An arginine stood out in the largely hydrophobic site on this target, a polyketide cyclase, offering both a charged tip and a long stem to pack against. The starting minibinder faced the site with two helices. All structures and outcomes here were computed, so better and worse refer to predictions and not to measured affinities.

Target: MASYTIEINETFDVPRSRVFALFADHKRFGQLLGAPVKRIKDSDQADPNGIGSVRKIGIGPIGLEETILSFEPDSLIEYTISSLSPIKNHFGRIRFDDTPDGLTQIRYTIRFDDIVPFTGKVVSTTLEQGIRRGIKRVPELA

Starting binder: PPFEDLSPEEQERRRETRFYLILAKSVVLTIGFGGLNPEELPEEFKTMFENLALVERLIEARS

Here is the predicted structure of the unmutated complex.
Amino acid sequence: MASYTIEINETFDVPRSRVFALFADHKRFGQLLGAPVKRIKDSDQADPNGIGSVRKIGIGPIGLEETILSFEPDSLIEYTISSLSPIKNHFGRIRFDDTPDGLTQIRYTIRFDDIVPFTGKVVSTTLEQGIRRGIKRVPELA
Amino acid sequence: PPFEDLSPEEQERRRETRFYLILAKSVVLTIGFGGLNPEELPEEFKTMFENLALVERLIEARS
Repeated sequence: MASYTIEINETFDVPRSRVFALFADHKRFGQLLGAPVKRIKDSDQADPNGIGSVRKIGIGPIGLEETILSFEPDSLIEYTISSLSPIKNHFGRIRFDDTPDGLTQIRYTIRFDDIVPFTGKVVSTTLEQGIRRGIKRVPELA
Repeated sequence: PPFEDLSPEEQERRRETRFYLILAKSVVLTIGFGGLNPEELPEEFKTMFENLALVERLIEARS
């Protein structure tokens, strides 16, 4: 069984609250990824994208559901896959910080393990390339 | 060896492997092109589809 970690560190000349809002709103997160995303369960918190909310990524019966585990406005989003998945023990974390020179930094980590050997590597590469492609659009979309 | 010649336990392992590979292909399709047409995927994601097919063949050859 192999484990995989994605680590993405990027800086934007965009206010931190606007960068956070882009990642936190499940529909806008789908626009960033270039993938269909729909919130299928609202959070019990005031923000429907908060803790306990569930988003579906993909169309039809084949797709992933992700549950939000942590939601700290302008600071932190943590989530996990909560449906059938080609990988296991998945955990995603996005931290948002101000830099000393007044920019916004994100630190995005995703970890998970294989179920079928080598499949996790393909999934890891796919996710990282998809997220990095989307991150290039943050100044436009935020 | 042909699927029908495998033991019941091996047949079940083959079905489970194919099931998870289908889920992985769905991830590649969803992220690469929003769940649309595989022939329109960016080249980097087409390579990932091909790698999943290779993984399936390698696993079957070892069983």

## Mutant 1: V28L

V28L, in binder helix 1, was predicted to leave the binder holding the target less tightly. Valine had rested against target T126, whereas the mutant could not be placed reliably. The longer leucine may have lacked room.

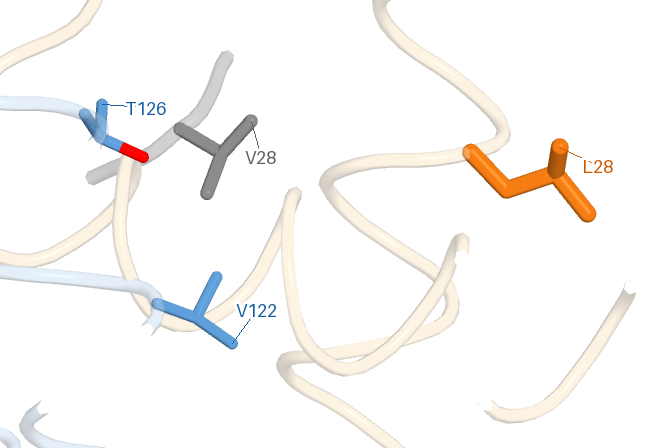
V28L overlaid on the earlier pose near target V122 and T126, with the old side chain gray, the new one orange and target residues blue. These views use one predicted model apiece and draw its polar contacts as dashes; only those that persist from model to model count as bonds in the text.

## Mutant 2: I31L, F45Y

Against the starting design, the computed effect of I31L with F45Y was negative. Binder I31 had touched target T126 and L127, while F45, in helix 2, had met T126, Q129 and R133. No dependable complex emerged to show which substitution mattered.

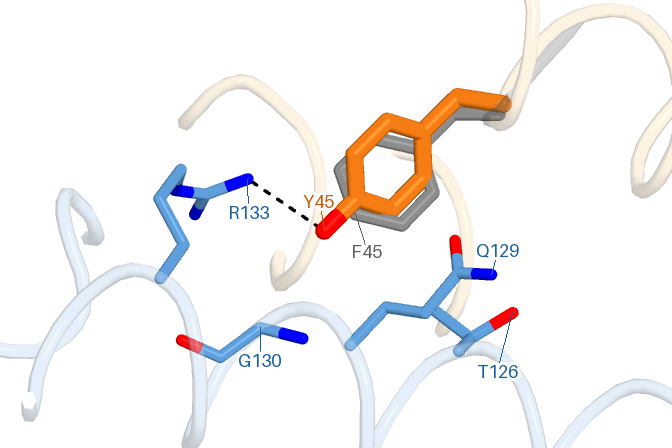
F45Y beside target T126, Q129 and R133.

## Mutant 3: L23Y, S26F

When L23Y and S26F were applied to helix 1, binding was expected to weaken. L23 had lain on the target's L84–P86 loop, and S26 on target I62. Two aromatic rings may have crowded these loops, though the mutant's placement was uncertain.

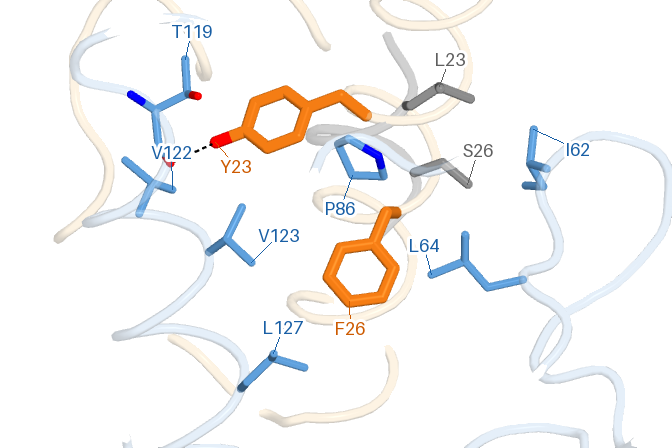
L23Y and S26F near target I62, L64 and P86.

## Mutant 4: M48Q, R62Y

M48Q and R62Y, both in helix 2, gave far tighter predicted binding. Methionine had spanned target V122, T125, T126 and Q129; glutamine kept only Q129, and the new tyrosine grazed target F118. Meanwhile, binder L21 and A24 gained target T119, and A24 also reached V122. Helix 1 may have settled more favorably, but neither mutation could be credited alone. Both were carried forward.

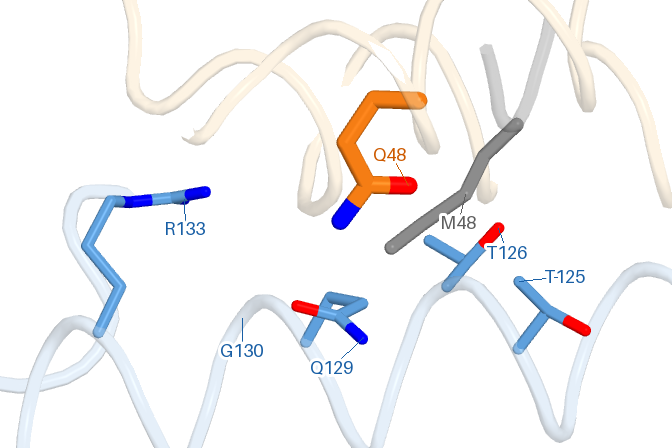
M48Q near target T125, T126 and Q129, with the old binder overlaid on the new pose.

## Mutant 5: A24L

Compared with the best design so far, A24L was computed to favor binding. Like alanine, this helix 1 leucine met target P86, T119 and V122, presumably filling the space between them more fully. Binder Q48 also gained a hydrogen bond to target T126. The mutation was kept.

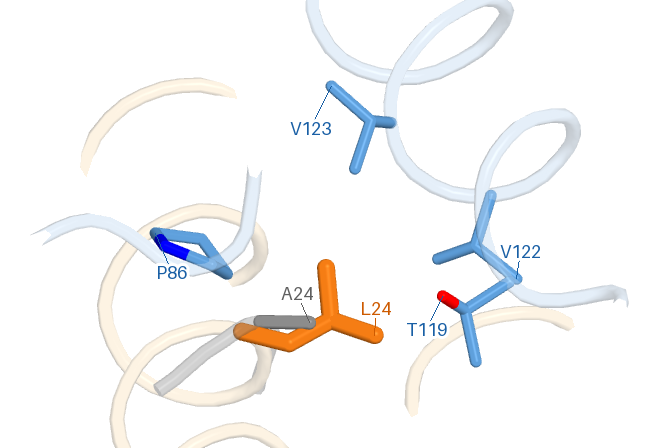
A24L among target P86, T119, V122 and V123.

## Mutant 6: F19V, L23Y, G32S, F45Y

With F19V, L23Y, G32S and F45Y applied, modelled binding weakened greatly. V19 and Y45 only brushed target L84 and R133, respectively, where the phenylalanines had packed. Y23 lost target S85, although S32 preserved the backbone hydrogen bond to R133. Thinner packing in several places may have added up.

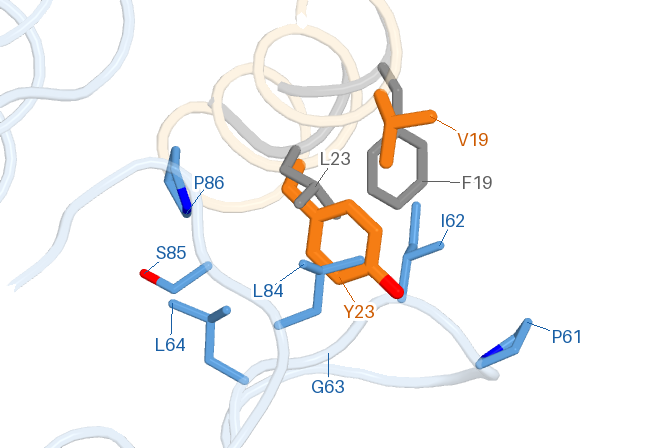
L23Y and F19V near target I62, L84, S85 and P86.

## Mutant 7: L54E

L54E, in helix 2, was predicted to loosen the binder's hold. Leucine had lightly touched target V122, while glutamate found no lasting partner, and binder Q48 switched its hydrogen bond from target T126 to Q129. A charge may have been unwelcome beside this nonpolar patch.

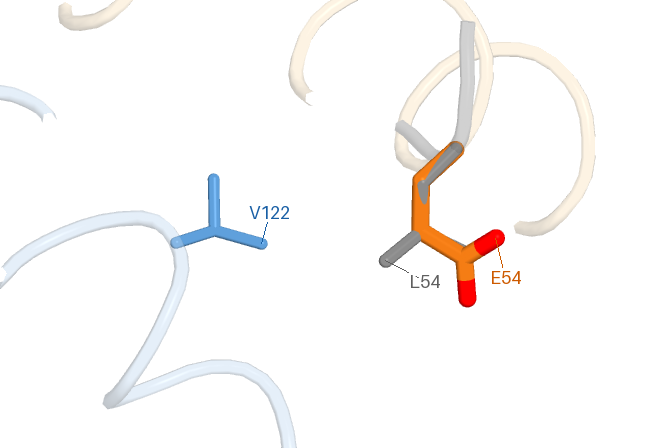
L54E beside target V122.

## Mutant 8: P1Q, S26D, F45Y, F49Q

The computed outcome of P1Q, S26D, F45Y and F49Q was positive against the best design so far. Binder position 26 moved from target I62 to I59 and G60, and binder T30 and I31 also gained I59. Y45 let go of target R133, which binder L36 now met. Positions 1 and 49 stayed off the interface. Closer engagement of the I59 loop plausibly helped, though no mutation was isolated. All four were retained.

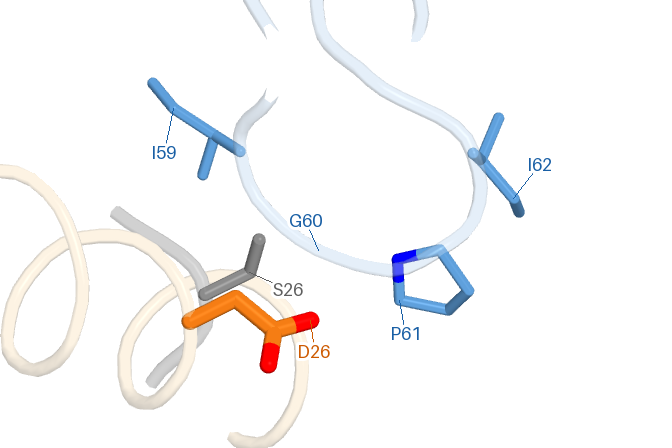
S26D along the target loop from I59 to I62.

## Mutant 9: Q48K

When Q48K was introduced, binding was expected to weaken. This helix 2 glutamine had hydrogen-bonded to target T126 and Q129, whereas lysine merely skimmed T126. An amide can both donate and accept hydrogen bonds, which probably suited these neutral partners better than lysine's charged tip.

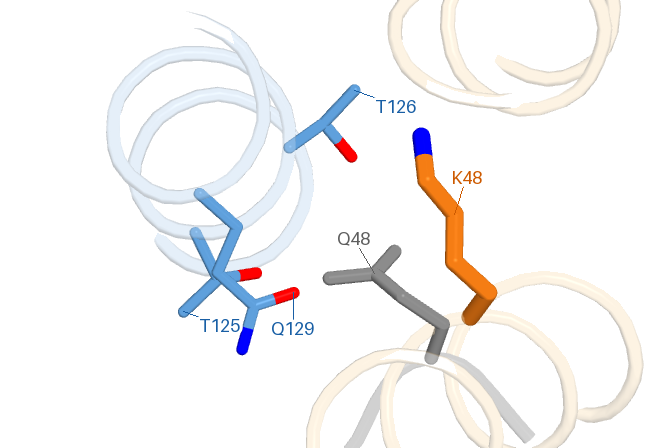
Q48K facing target T125, T126 and Q129.

## Mutant 10: I31V, F33A

I31V and F33A, at the end of helix 1, lowered predicted affinity. Isoleucine had reached target L33, I59, T126 and L127, with a backbone hydrogen bond to R133; valine retained only T126. Binder A33 lost phenylalanine's faint contact with R133. Shortening these side chains likely left the hydrophobic surface less well covered.

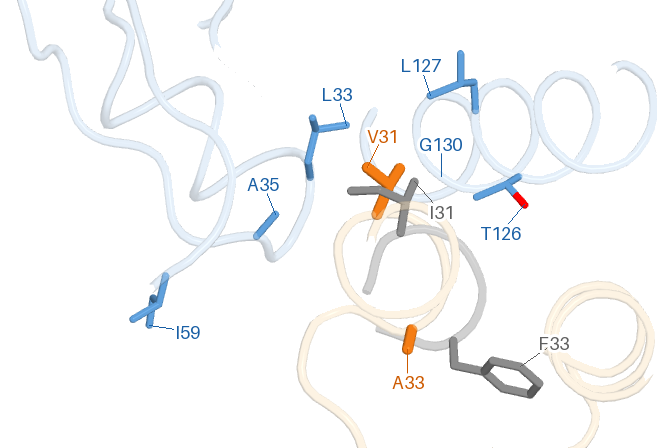
I31V and F33A near target L33, I59, T126 and L127.

## Mutant 11: F19W, L21F, L23E, F33I

Together, F19W, L21F, L23E and F33I were computed to be unfavorable. Along helix 1, F21 added target T119, but W19 lost L84, E23 lost S85 and I33 lost a marginal contact with R133. Placing a carboxylate against target L84 and P86 may have been costly.

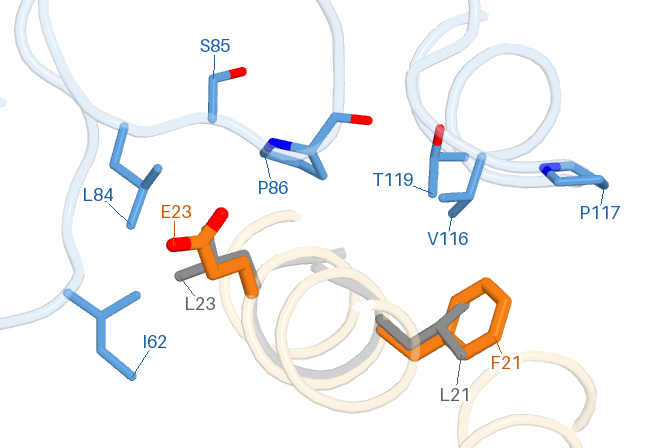
L23E and L21F near target L84, P86, V116 and T119.

## Mutant 12: N51F

With N51F in helix 2, binding was expected to weaken sharply. Asparagine had sat against target V122 and hydrogen-bonded to T125 and T126. The mutant had no trustworthy bound arrangement, plausibly because a phenyl ring is bulkier and cannot make those bonds.

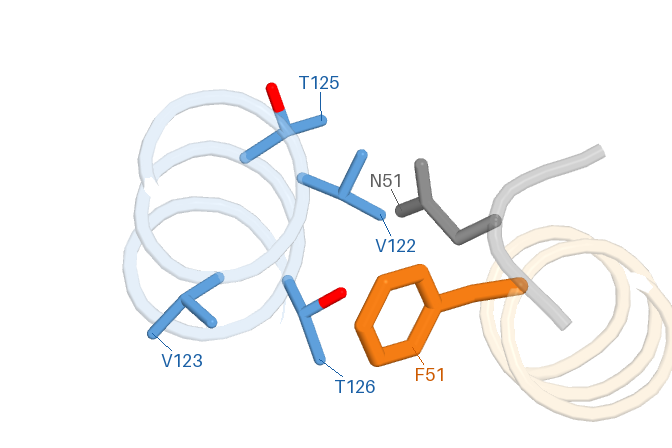
N51F beside target V122, T125 and T126.

## Mutant 13: F19T, Y20R, V27A, L58F

F19T, Y20R, V27A and L58F left the binder with a looser predicted grip. T19 kept target L84, R20 hydrogen-bonded to the backbone of target S85, and F58 gained target V116. However, A27 lost target I59, and binder L23 lost S85 and P86. The new contacts apparently did not repay the lost packing.

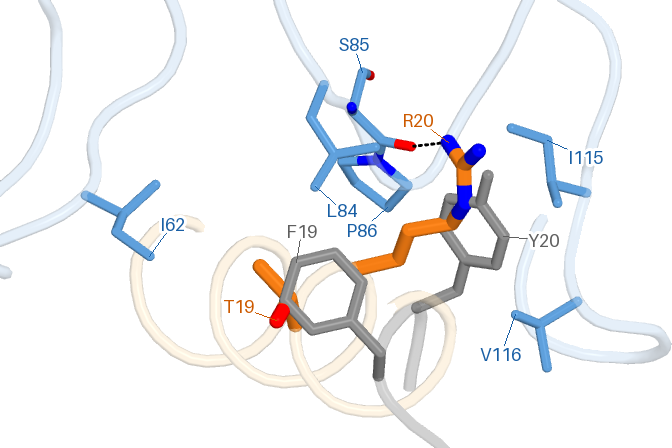
Y20R and F19T near target L84, S85, P86 and I115.

## Mutant 14: L23I, L58T

Relative to the best design so far, L23I with L58T was computed to be strongly negative. Binder position 23 left the target's L84–P86 loop for I62 and L64, while T58 lost a slight touch on target T119. Isoleucine branches closer to the backbone than leucine, so shape may have mattered beyond hydrophobicity.

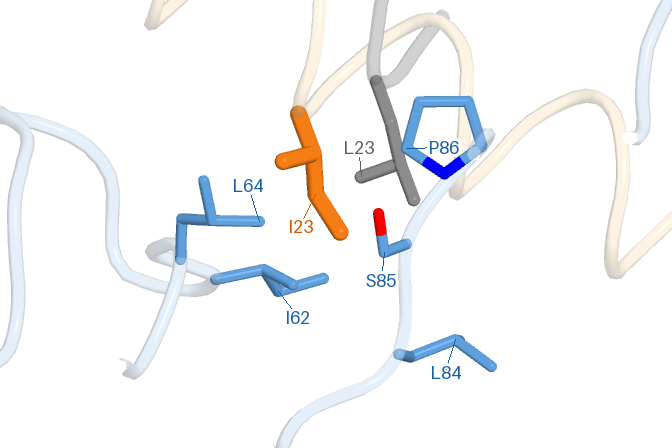
L23I near target I62, L64 and the L84–P86 loop.

## Mutant 15: Y20R, I31Q, E44M, N51H

Once Y20R, I31Q, E44M and N51H were applied, modelled binding fell steeply. R20 again bonded to the backbone of target S85, but Q31 traded isoleucine's whole cluster for target I57. In helix 2, M44 lost the salt bridge to target R133, and H51 the hydrogen bonds to T125 and T126. Any of these losses could have contributed.

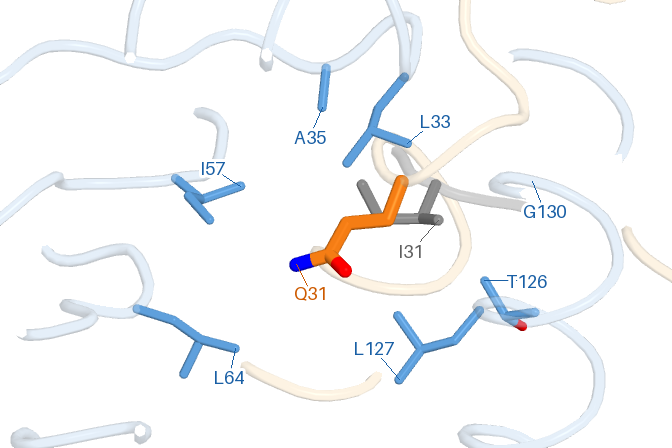
I31Q among target L33, I57, T126 and L127.

## Mutant 16: L24F, L58G

L24F and L58G were predicted to make binding far weaker. F24 exchanged target T119 for V123, and binder D26 and T30 lost target I59. The ring may have been too large for the space leucine filled, while G58, now clear of the target, may have destabilized helix 2.

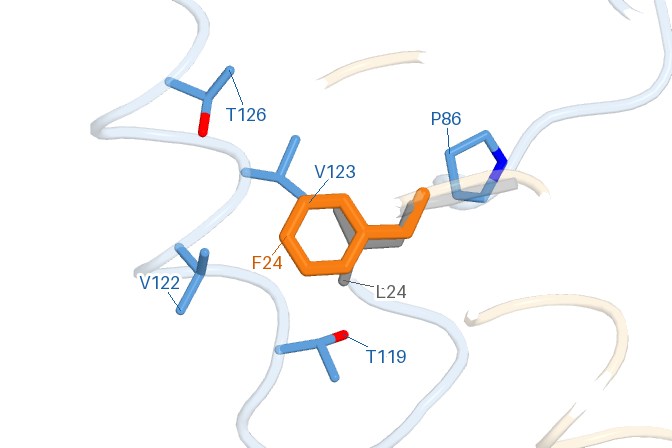
L24F among target P86, T119, V122 and V123.

## Mutant 17: L21S, L23W, Q48S, L54Y

The computed effect of L21S, L23W, Q48S and L54Y was heavily unfavorable. W23 spread across more of the target, and Y54 settled against target F118 and V122. Yet S21 lost target V116, S48 lost T126, and binder L24 lost P86. Tryptophan may have gained its contacts by displacing its neighbors.

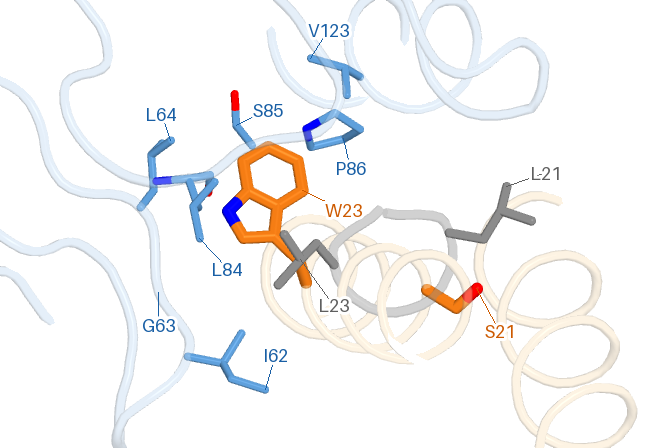
L23W and L21S with target I62, L64, L84, P86 and V123.

## Mutant 18: L23F, L24F, T47Q, N51V

When L23F, L24F, T47Q and N51V were combined, binding was expected to weaken greatly. Both leucines had met target P86, T47 had touched Q129, and N51 had bonded to T125 and T126. The mutant's position was unresolved, so crowding and lost hydrogen bonds remained only possible explanations.

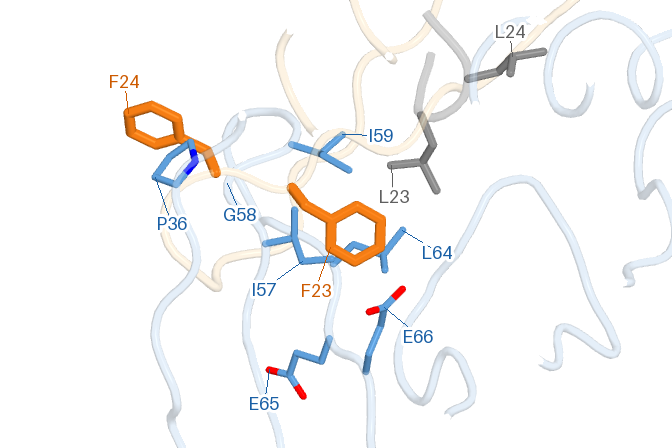
L24F and L23F overlaid on the earlier pose, with target I57, I59 and L64.

## The overall best design

Mutant 8 was the best overall, carrying P1Q, A24L, S26D, F45Y, M48Q, F49Q and R62Y. Its interface was confidently modelled, and its predicted binding was far better than that of the starting design.

Final binder: QPFEDLSPEEQERRRETRFYLILLKDVVLTIGFGGLNPEELPEEYKTQQENLALVERLIEAYS

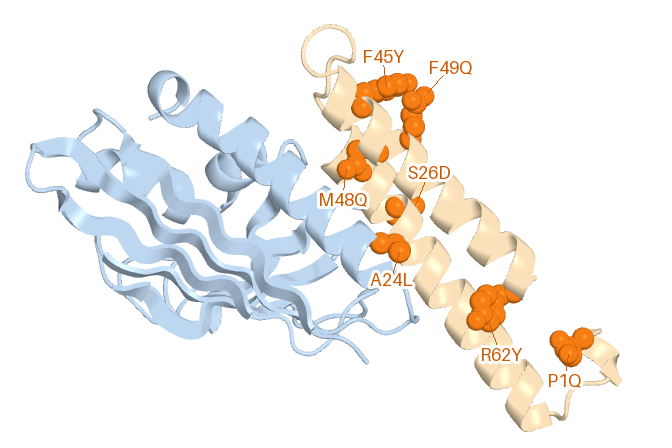
The final complex, with the target pale blue, the binder pale orange and side chains that differ from the start as orange spheres.

## What this target wanted

On helix 1, the predictions favored well-fitted aliphatic side chains: L23 on the target's L84–P86 loop, L24 between target P86, T119 and V122, and I31 against target L33, I59, T126 and L127. Binder D26, V27 and T30 covered target I59, while F19, Y20 and L21 met target L84, I115 and V116, respectively.

On helix 2, they favored polar partners: amides at binder positions 48 and 51 for target T125, T126 and Q129. The best model also paired binder E44 with target R133, which drew further hydrogen bonds from the backbone of binder I31, G32 and G34.

The predictions argued against lysine at binder position 48, phenylalanine at 51, glutamate at 54 and, in the starting design, leucine at 28. They also disfavored every mutant that replaced L23 or I31 or put an aromatic ring at 24, although those changes always came with other mutations.